# Reshaping a nanobody against the U2 snRNP auxiliary factor large subunit

The surface this nanobody covers is formed mainly by two helices and an adjoining strand, with phenylalanines and leucines lying among polar and acidic side chains. It belongs to a Betaproteobacteria protein annotated as the large subunit of the splicing factor U2 snRNP auxiliary factor, possibly just one domain of it. All structures and binding outcomes here come from computation, not from measurement.

Target sequence: MATIFISSLPFRADEAFIRNLFSPFGRVVSVDLHADWVNPTHEPYAYVDLETSDPKLAVDALDGQKFGQNHIRVHKRVILPTSPVKAV

Starting nanobody: ELQLVESGGGLVQAGGSLTVSCAASGRISNFFLAGWSRQAPGKERELVAVINQNGKITYADTVKGRFTISRDNAKNTLYLQMNSLKPEDTAMYYCAAVTIGDLPYVYWGQGTQVTVSG

Predicted starting complex, target first:
Amino acid sequence: MATIFISSLPFRADEAFIRNLFSPFGRVVSVDLHADWVNPTHEPYAYVDLETSDPKLAVDALDGQKFGQNHIRVHKRVILPTSPVKAV
Amino acid sequence: ELQLVESGGGLVQAGGSLTVSCAASGRISNFFLAGWSRQAPGKERELVAVINQNGKITYADTVKGRFTISRDNAKNTLYLQMNSLKPEDTAMYYCAAVTIGDLPYVYWGQGTQVTVSG
């Protein structure tokens, strides 16, 4: 499970847009989309919870790509440690 | 409607090489993403190699250094050259594409089986 941040989305981006975009990389568990469809200068952003063995693949393939007038930005959300002990 | 058809799968011994191909009914140079996934028995499908619209190639860590993705825009064909094959590479290999209309659309082929013995 990885949380991925995506921003600079097209003005009309919705949850289906995000699910379709990330679906090649793994199972989309949740999408937390922040959009303001009243304000066309707002660029939507989202947090995506993705079940994947390789979240870096999604980031590297998507980051900086162009959608119409937008260049999307994608990066892995920094996860602060809350459980420092890890089983082998 | 975009069609993707894989070919070139087969049985190969561990340490061997194999190339699989994906013929597309549309122009692959226009794809937002084009790539290869695989699904082993009892496992979830995983993306192993991808080319984005800028030509950037990204590999999953499990295949990096052994697999090479390429495309031939004149033939509308995507390739995956697989070297140093391991039994763990045994899977159904699927071609995938993302296109951009007003929404992203994802297309999958029906797959070609690669079996690594030995």

Numbering runs sequentially along each chain rather than following an antibody scheme. Each mutant is made from, and compared with, the best design so far, called the template.

## Gln53→Ser

In the nanobody's CDR2, Gln53 lies against target Gln65 and hydrogen-bonds to it and to the backbone of target Lys66. With serine, predicted binding is unchanged. Serine gives up the packing and the Lys66 bond but adds a bond to Gln65, which may compensate. The template keeps glutamine.

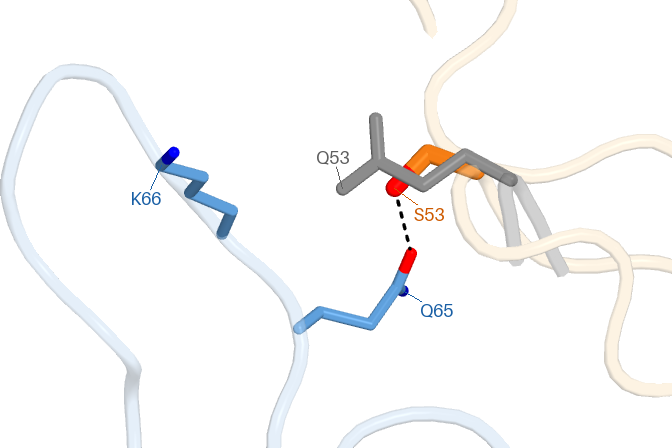
Gln53→Ser, with the old side chain gray, the new one orange, and target Gln65 and Lys66 blue. Here and below, any dashes link polar atoms that lie close in one sampled model; a bond that most other predictions lack is treated as absent in the text.

## Gln53→Phe

The same glutamine, bonded to target Gln65 and Lys66, now becomes aromatic. This mutant is predicted to bind worse. It yields no reliable pose, but unlike glutamine and serine, phenylalanine has no hydrogen-bonding side chain, which probably matters beside this strand.

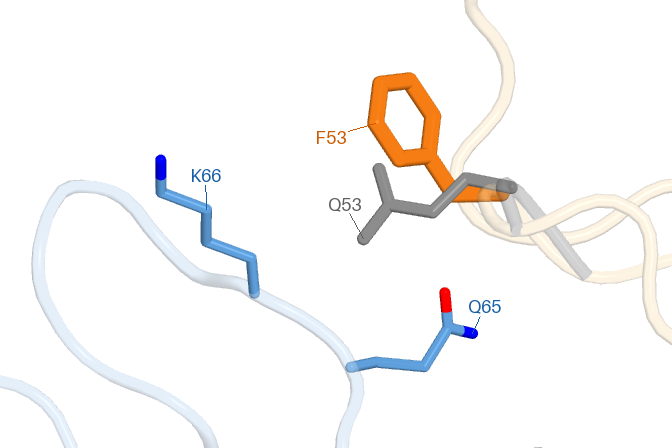
Gln53→Phe beside target Gln65 and Lys66.

## Phe32→Asp

Phe32 of CDR1 rests on target Leu21, Gln65 and Phe67, with its backbone bonded to Gln65. Aspartate is predicted to impair binding severely. The complex cannot be placed with confidence, though burying a carboxylate among nonpolar groups is likely to be costly.

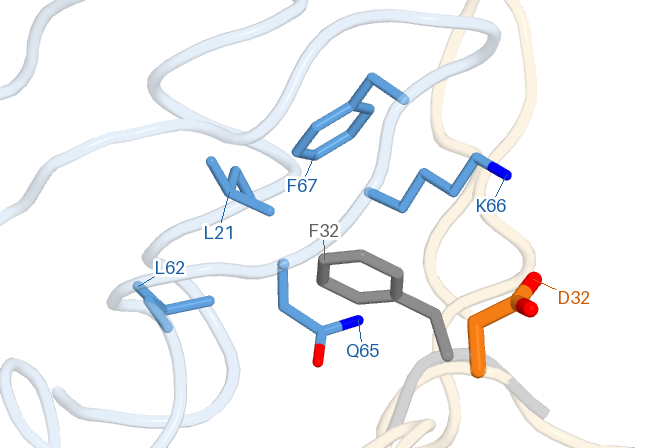
Phe32→Asp among target Leu21, Leu62, Gln65 and Phe67.

## Leu103→Tyr/Pro104→Leu

Both CDR3 residues touch target Phe17, and Pro104 also meets target Asn20. Replacing the pair leaves predicted binding about the same, and neither change is kept. Tyr103 hydrogen-bonds to target Asp14 and nearby backbone, while Leu104 reaches target Leu21 and Phe67. Contacts lost by binder Thr58 and Val106 may offset these gains.

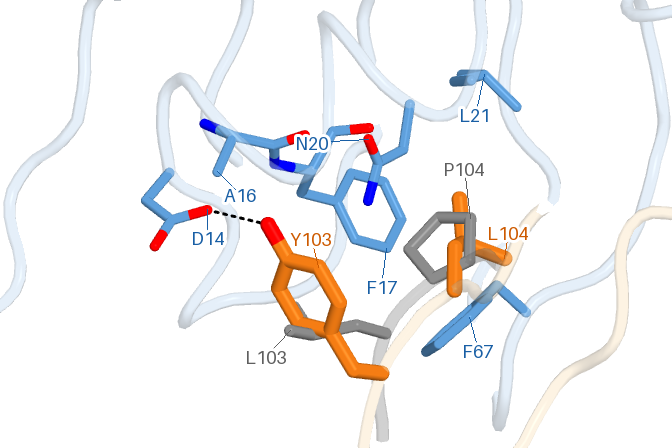
Leu103→Tyr/Pro104→Leu with target Asp14, Phe17, Asn20, Leu21 and Phe67.

## Ile100→Val

Ile100 in CDR3 leans on target Phe67, and valine is one carbon shorter. The replacement makes no appreciable difference to predicted binding. Valine still reaches the ring, so that carbon seems dispensable. Isoleucine stays.

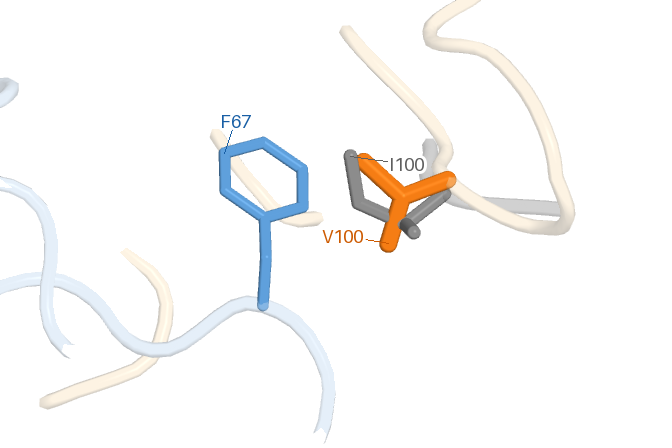
Ile100→Val next to target Phe67.

## Thr58→Leu

Thr58 of CDR2 sits against Leu57 and Asp60 on a target helix. Leucine is predicted to improve binding and enters the template. It retains both contacts and adds target Ala61. Fuller nonpolar coverage of the helix apparently outweighs a lost hydrogen bond from binder Lys56 to the Asp60 backbone.

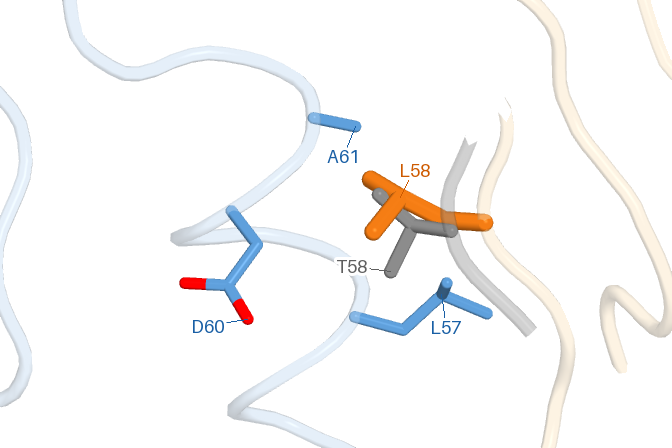
Thr58→Leu against target Leu57, Asp60 and Ala61.

## Leu33→Gln

Leu33 in CDR1 contacts target Phe25. With glutamine there, predicted binding is sharply reduced. Gln33 still touches the ring and even bonds to the backbone of target Ala61, but binder Val98 and Pro104 each lose a contact. One hydrogen bond probably cannot repay stripping water from an amide in so hydrophobic a spot.

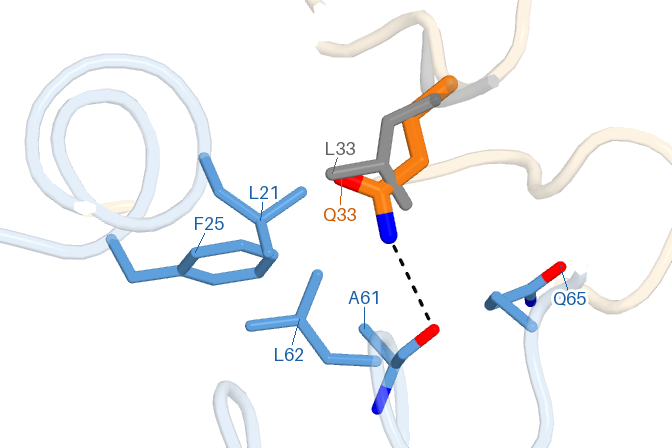
Leu33→Gln among target Leu21, Phe25, Ala61 and Leu62.

## Phe32→Lys/Val106→Thr

Binder Phe32 covers target Leu21, Gln65 and Phe67, while Val106 of CDR3 touches target Asn20. The double mutant is predicted to bind worse. Lys32 bonds to the target's Lys66 backbone but leaves Leu21, and binder Gln53 loses its hold on the strand. Thr106 gains bonds to target Asn20 and Ser23. Loss of the ring is the likelier cause, although the replacements are not separated.

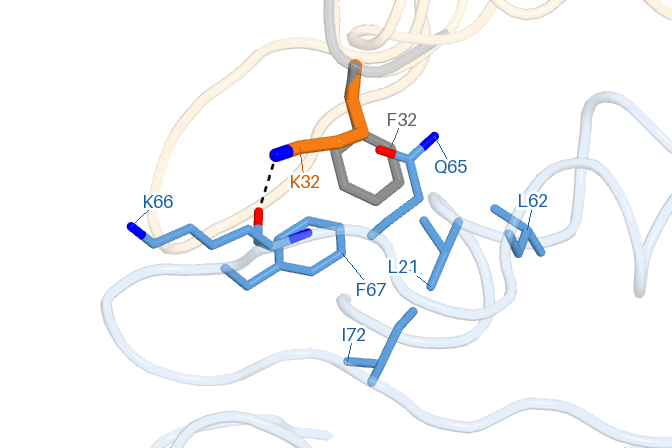
Phe32→Lys with target Leu21, Gln65, Lys66 and Phe67.

## Asn52→His/Gly101→Ala

Asn52 of CDR2 bonds to the backbone of target Ala61 and lies against target Gln65; Gly101 of CDR3 only grazes target Phe67. Together the replacements are predicted to impair binding greatly. No dependable structure emerges. A rigid imidazole may fit poorly, or alanine may strain the loop.

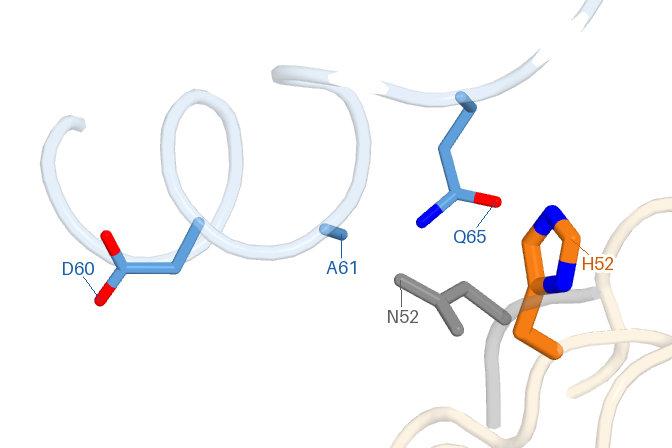
Asn52→His near target Asp60, Ala61 and Gln65.

## Pro104→Gln

In the current template, Pro104 contacts target Phe17, Asn20, Leu21 and Phe67. Predicted binding is reduced with glutamine. Only the Phe17 packing and a backbone bond to Asn20 survive, suggesting that a polar side chain covers this largely nonpolar patch poorly.

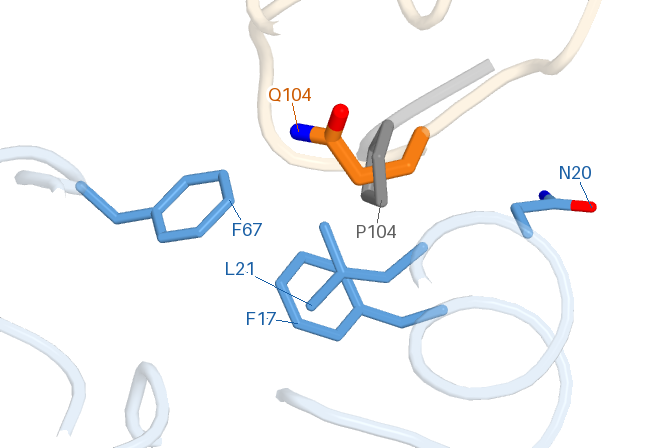
Pro104→Gln facing target Phe17, Asn20, Leu21 and Phe67.

## Asn52→Met

Binder Asn52, with its bond to target Ala61 and its contact with target Gln65, is now replaced alone. The methionine mutant is predicted to bind better and becomes the template. Met52 packs against both residues, binder Phe32 and Leu33 gain contacts, and binder Lys56 recovers its hydrogen bond, although binder Gln53 loses touch with Gln65. A flexible nonpolar chain may let the two surfaces settle more closely.

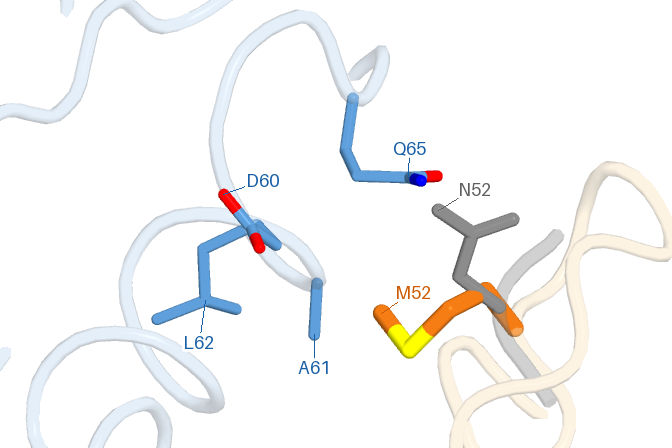
Asn52→Met beside target Asp60, Ala61, Leu62 and Gln65.

## Phe32→Pro

The ring of binder Phe32 now spans target Leu21, Leu62, Gln65 and Phe67. With proline, the nanobody is predicted to bind far worse. There is no trustworthy pose, but proline presumably leaves much of that space empty and may distort CDR1.

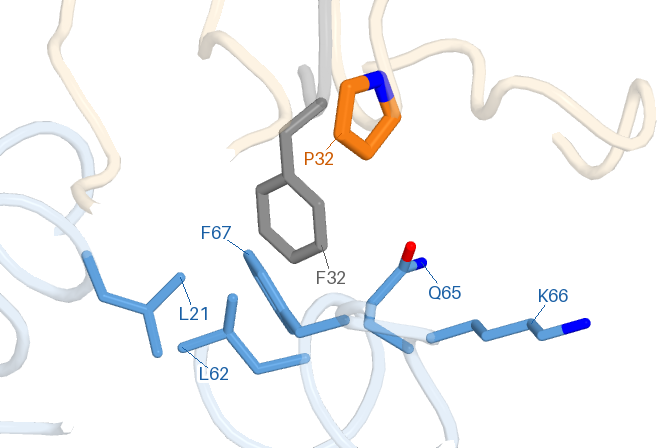
Phe32→Pro among target Leu21, Leu62, Gln65 and Phe67.

## Val106→Phe

Binder Val106 lies over target Asn20 and Pro24. Phenylalanine leaves predicted binding essentially unchanged and is not retained. The ring adds target Ser23, but the nanobody's framework Trp108 loses Pro24, which looks like an even exchange.

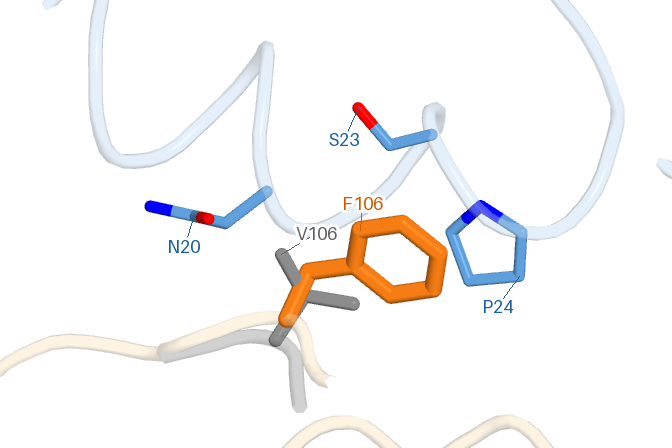
Val106→Phe over target Asn20, Ser23 and Pro24.

## Leu58→Trp

Binder Leu58 covers target Leu57, Asp60 and Ala61. Predicted binding falls steeply with tryptophan, and the pose becomes uncertain. Since leucine outperforms threonine, the site seems to favor nonpolar bulk only up to a size that indole exceeds.

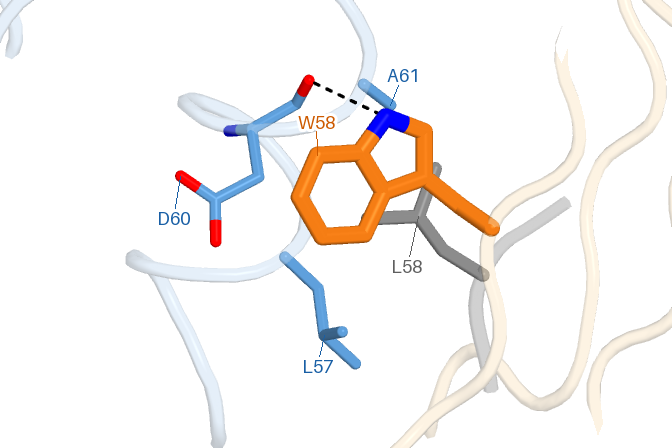
Leu58→Trp against target Leu57, Asp60 and Ala61.

## Gly101→Phe

Binder Gly101, just brushing target Phe67, receives a large ring. Predicted binding holds level, so glycine remains. Phe101 finds no lasting partner and probably points away, though binder Ile100 and Pro104 each gain a contact. This tolerance hints that histidine was the trouble in Asn52→His/Gly101→Ala.

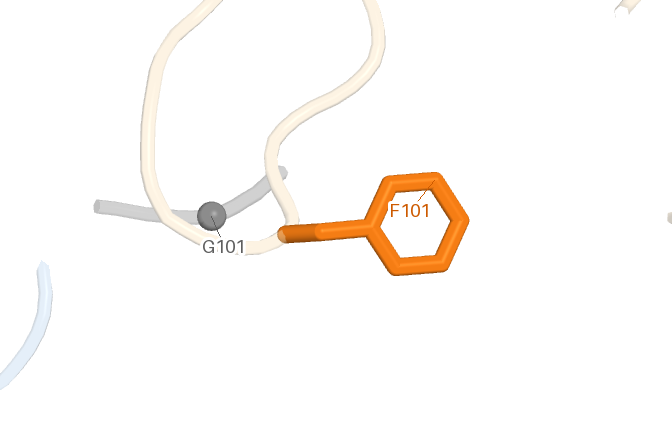
Gly101→Phe, with no target residue near enough to draw.

## Asn54→Asp/Pro104→Leu

Asn54 of CDR2 scarcely reaches target Gln65, while binder Pro104 rests on target Phe17 and Phe67 and bonds through its backbone to target Asn20. Predicted binding is improved, and both replacements join the template. Asp54 hydrogen-bonds to Gln65, and Leu104 keeps proline's contacts while adding packing against target Asn20 and Leu21. Either could contribute: neither is tested alone, and Leu104 brought no net gain alongside Tyr103.

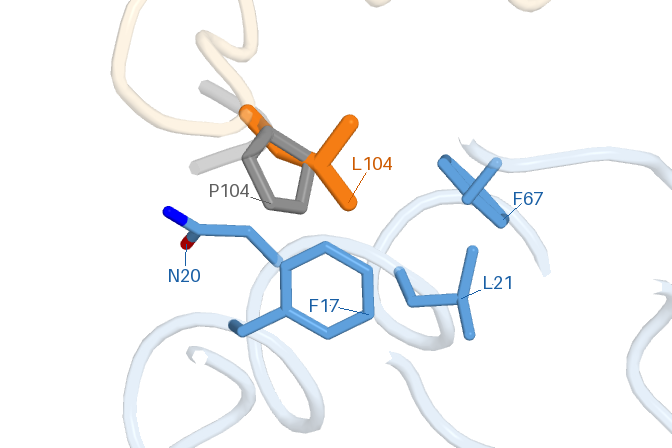
Pro104→Leu facing target Phe17, Asn20, Leu21 and Phe67.

## Gly101→Asn

In this template, Gly101 has no persistent contact with the target. Asparagine has no clear effect on predicted binding and is not adopted. It finds no partner either, consistent with a position facing solvent.

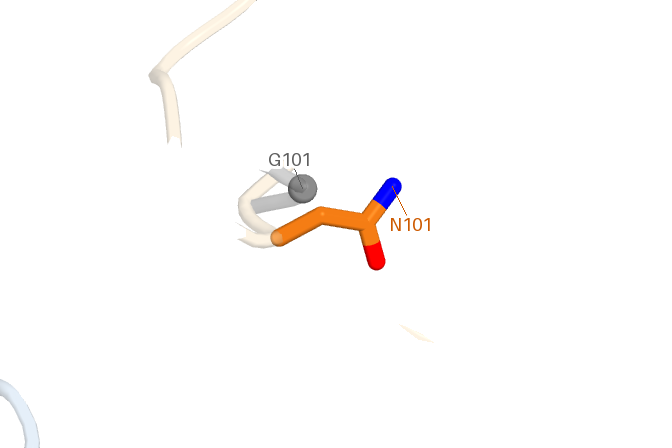
Gly101→Asn, with no target residue close enough to show.

## Val98→Ile

Val98 in CDR3 makes only glancing contact with target Pro24. The isoleucine mutant is predicted to bind about as well, so valine stays. Ile98 does pack against target Leu21 and Pro24, and the contacts do not explain why this brings no gain.

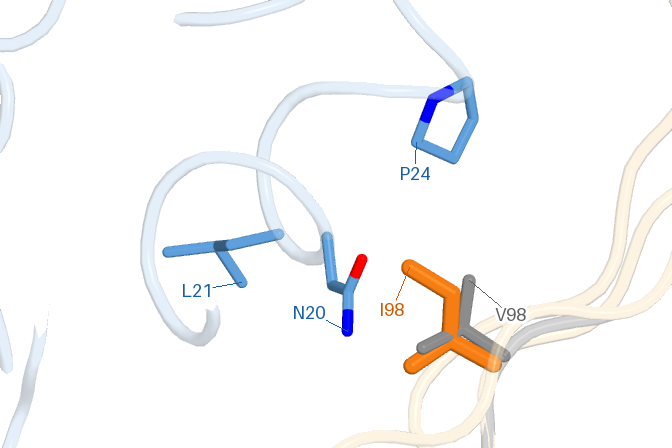
Val98→Ile near target Asn20, Leu21 and Pro24.

## Leu33→Ile/Asp102→Asn

Binder Leu33 touches target Pro24 and Phe25, whereas Asp102 in CDR3 has no stable partner. This pair is predicted to impair binding. Ile33 keeps both contacts, Asn102 makes none, and binder Val98 gains Pro24, but binder Phe32 and Leu104 lose packing against target Leu62 and Asn20, respectively. Branching near the backbone may disturb the fit, although the lost charge could also matter.

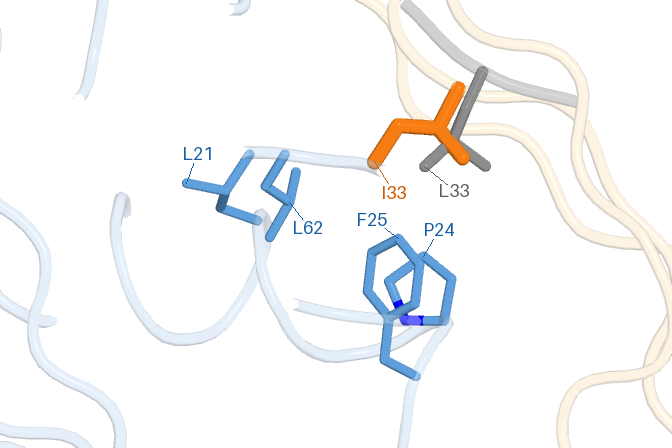
Leu33→Ile among target Leu21, Pro24, Phe25 and Leu62.

## Asn52→Met/Asn54→Asp/Thr58→Leu/Pro104→Leu

The best design carries these four replacements. It is predicted to bind far better than the starting nanobody, through a confidently modelled interface.

Final sequence: ELQLVESGGGLVQAGGSLTVSCAASGRISNFFLAGWSRQAPGKERELVAVIMQDGKILYADTVKGRFTISRDNAKNTLYLQMNSLKPEDTAMYYCAAVTIGDLLYVYWGQGTQVTVSG

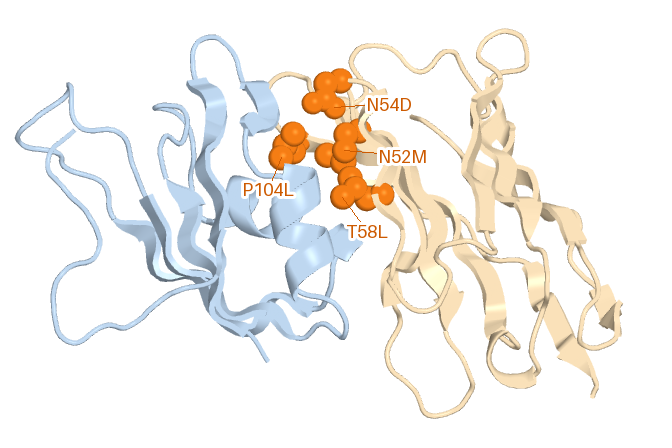
The final complex, with the target pale blue, the binder pale orange and the replaced side chains as orange spheres.

## What this target wants

The predictions favor a hydrophobic center on the binder: an aromatic ring at 32 against target Leu21, Leu62 and Phe67, and leucine at 33 over target Pro24 and Phe25. Around target Ala61, they favor moderately sized nonpolar chains, methionine at 52 and leucine at 58. Binder position 104, facing target Phe17 and Phe67, accepts proline or leucine.

Beside target Gln65 and Lys66, hydrogen-bonding side chains are favored: glutamine or serine at 53, and possibly aspartate at 54. The single replacements tried at binder positions 98, 100, 101 and 106 change little, even when they add contacts.

The predictions argue against charge or proline at 32, glutamine at 33 or 104, phenylalanine at 53 and tryptophan at 58. Histidine at 52 and isoleucine at 33 are also suspect, though each is seen only alongside a second replacement.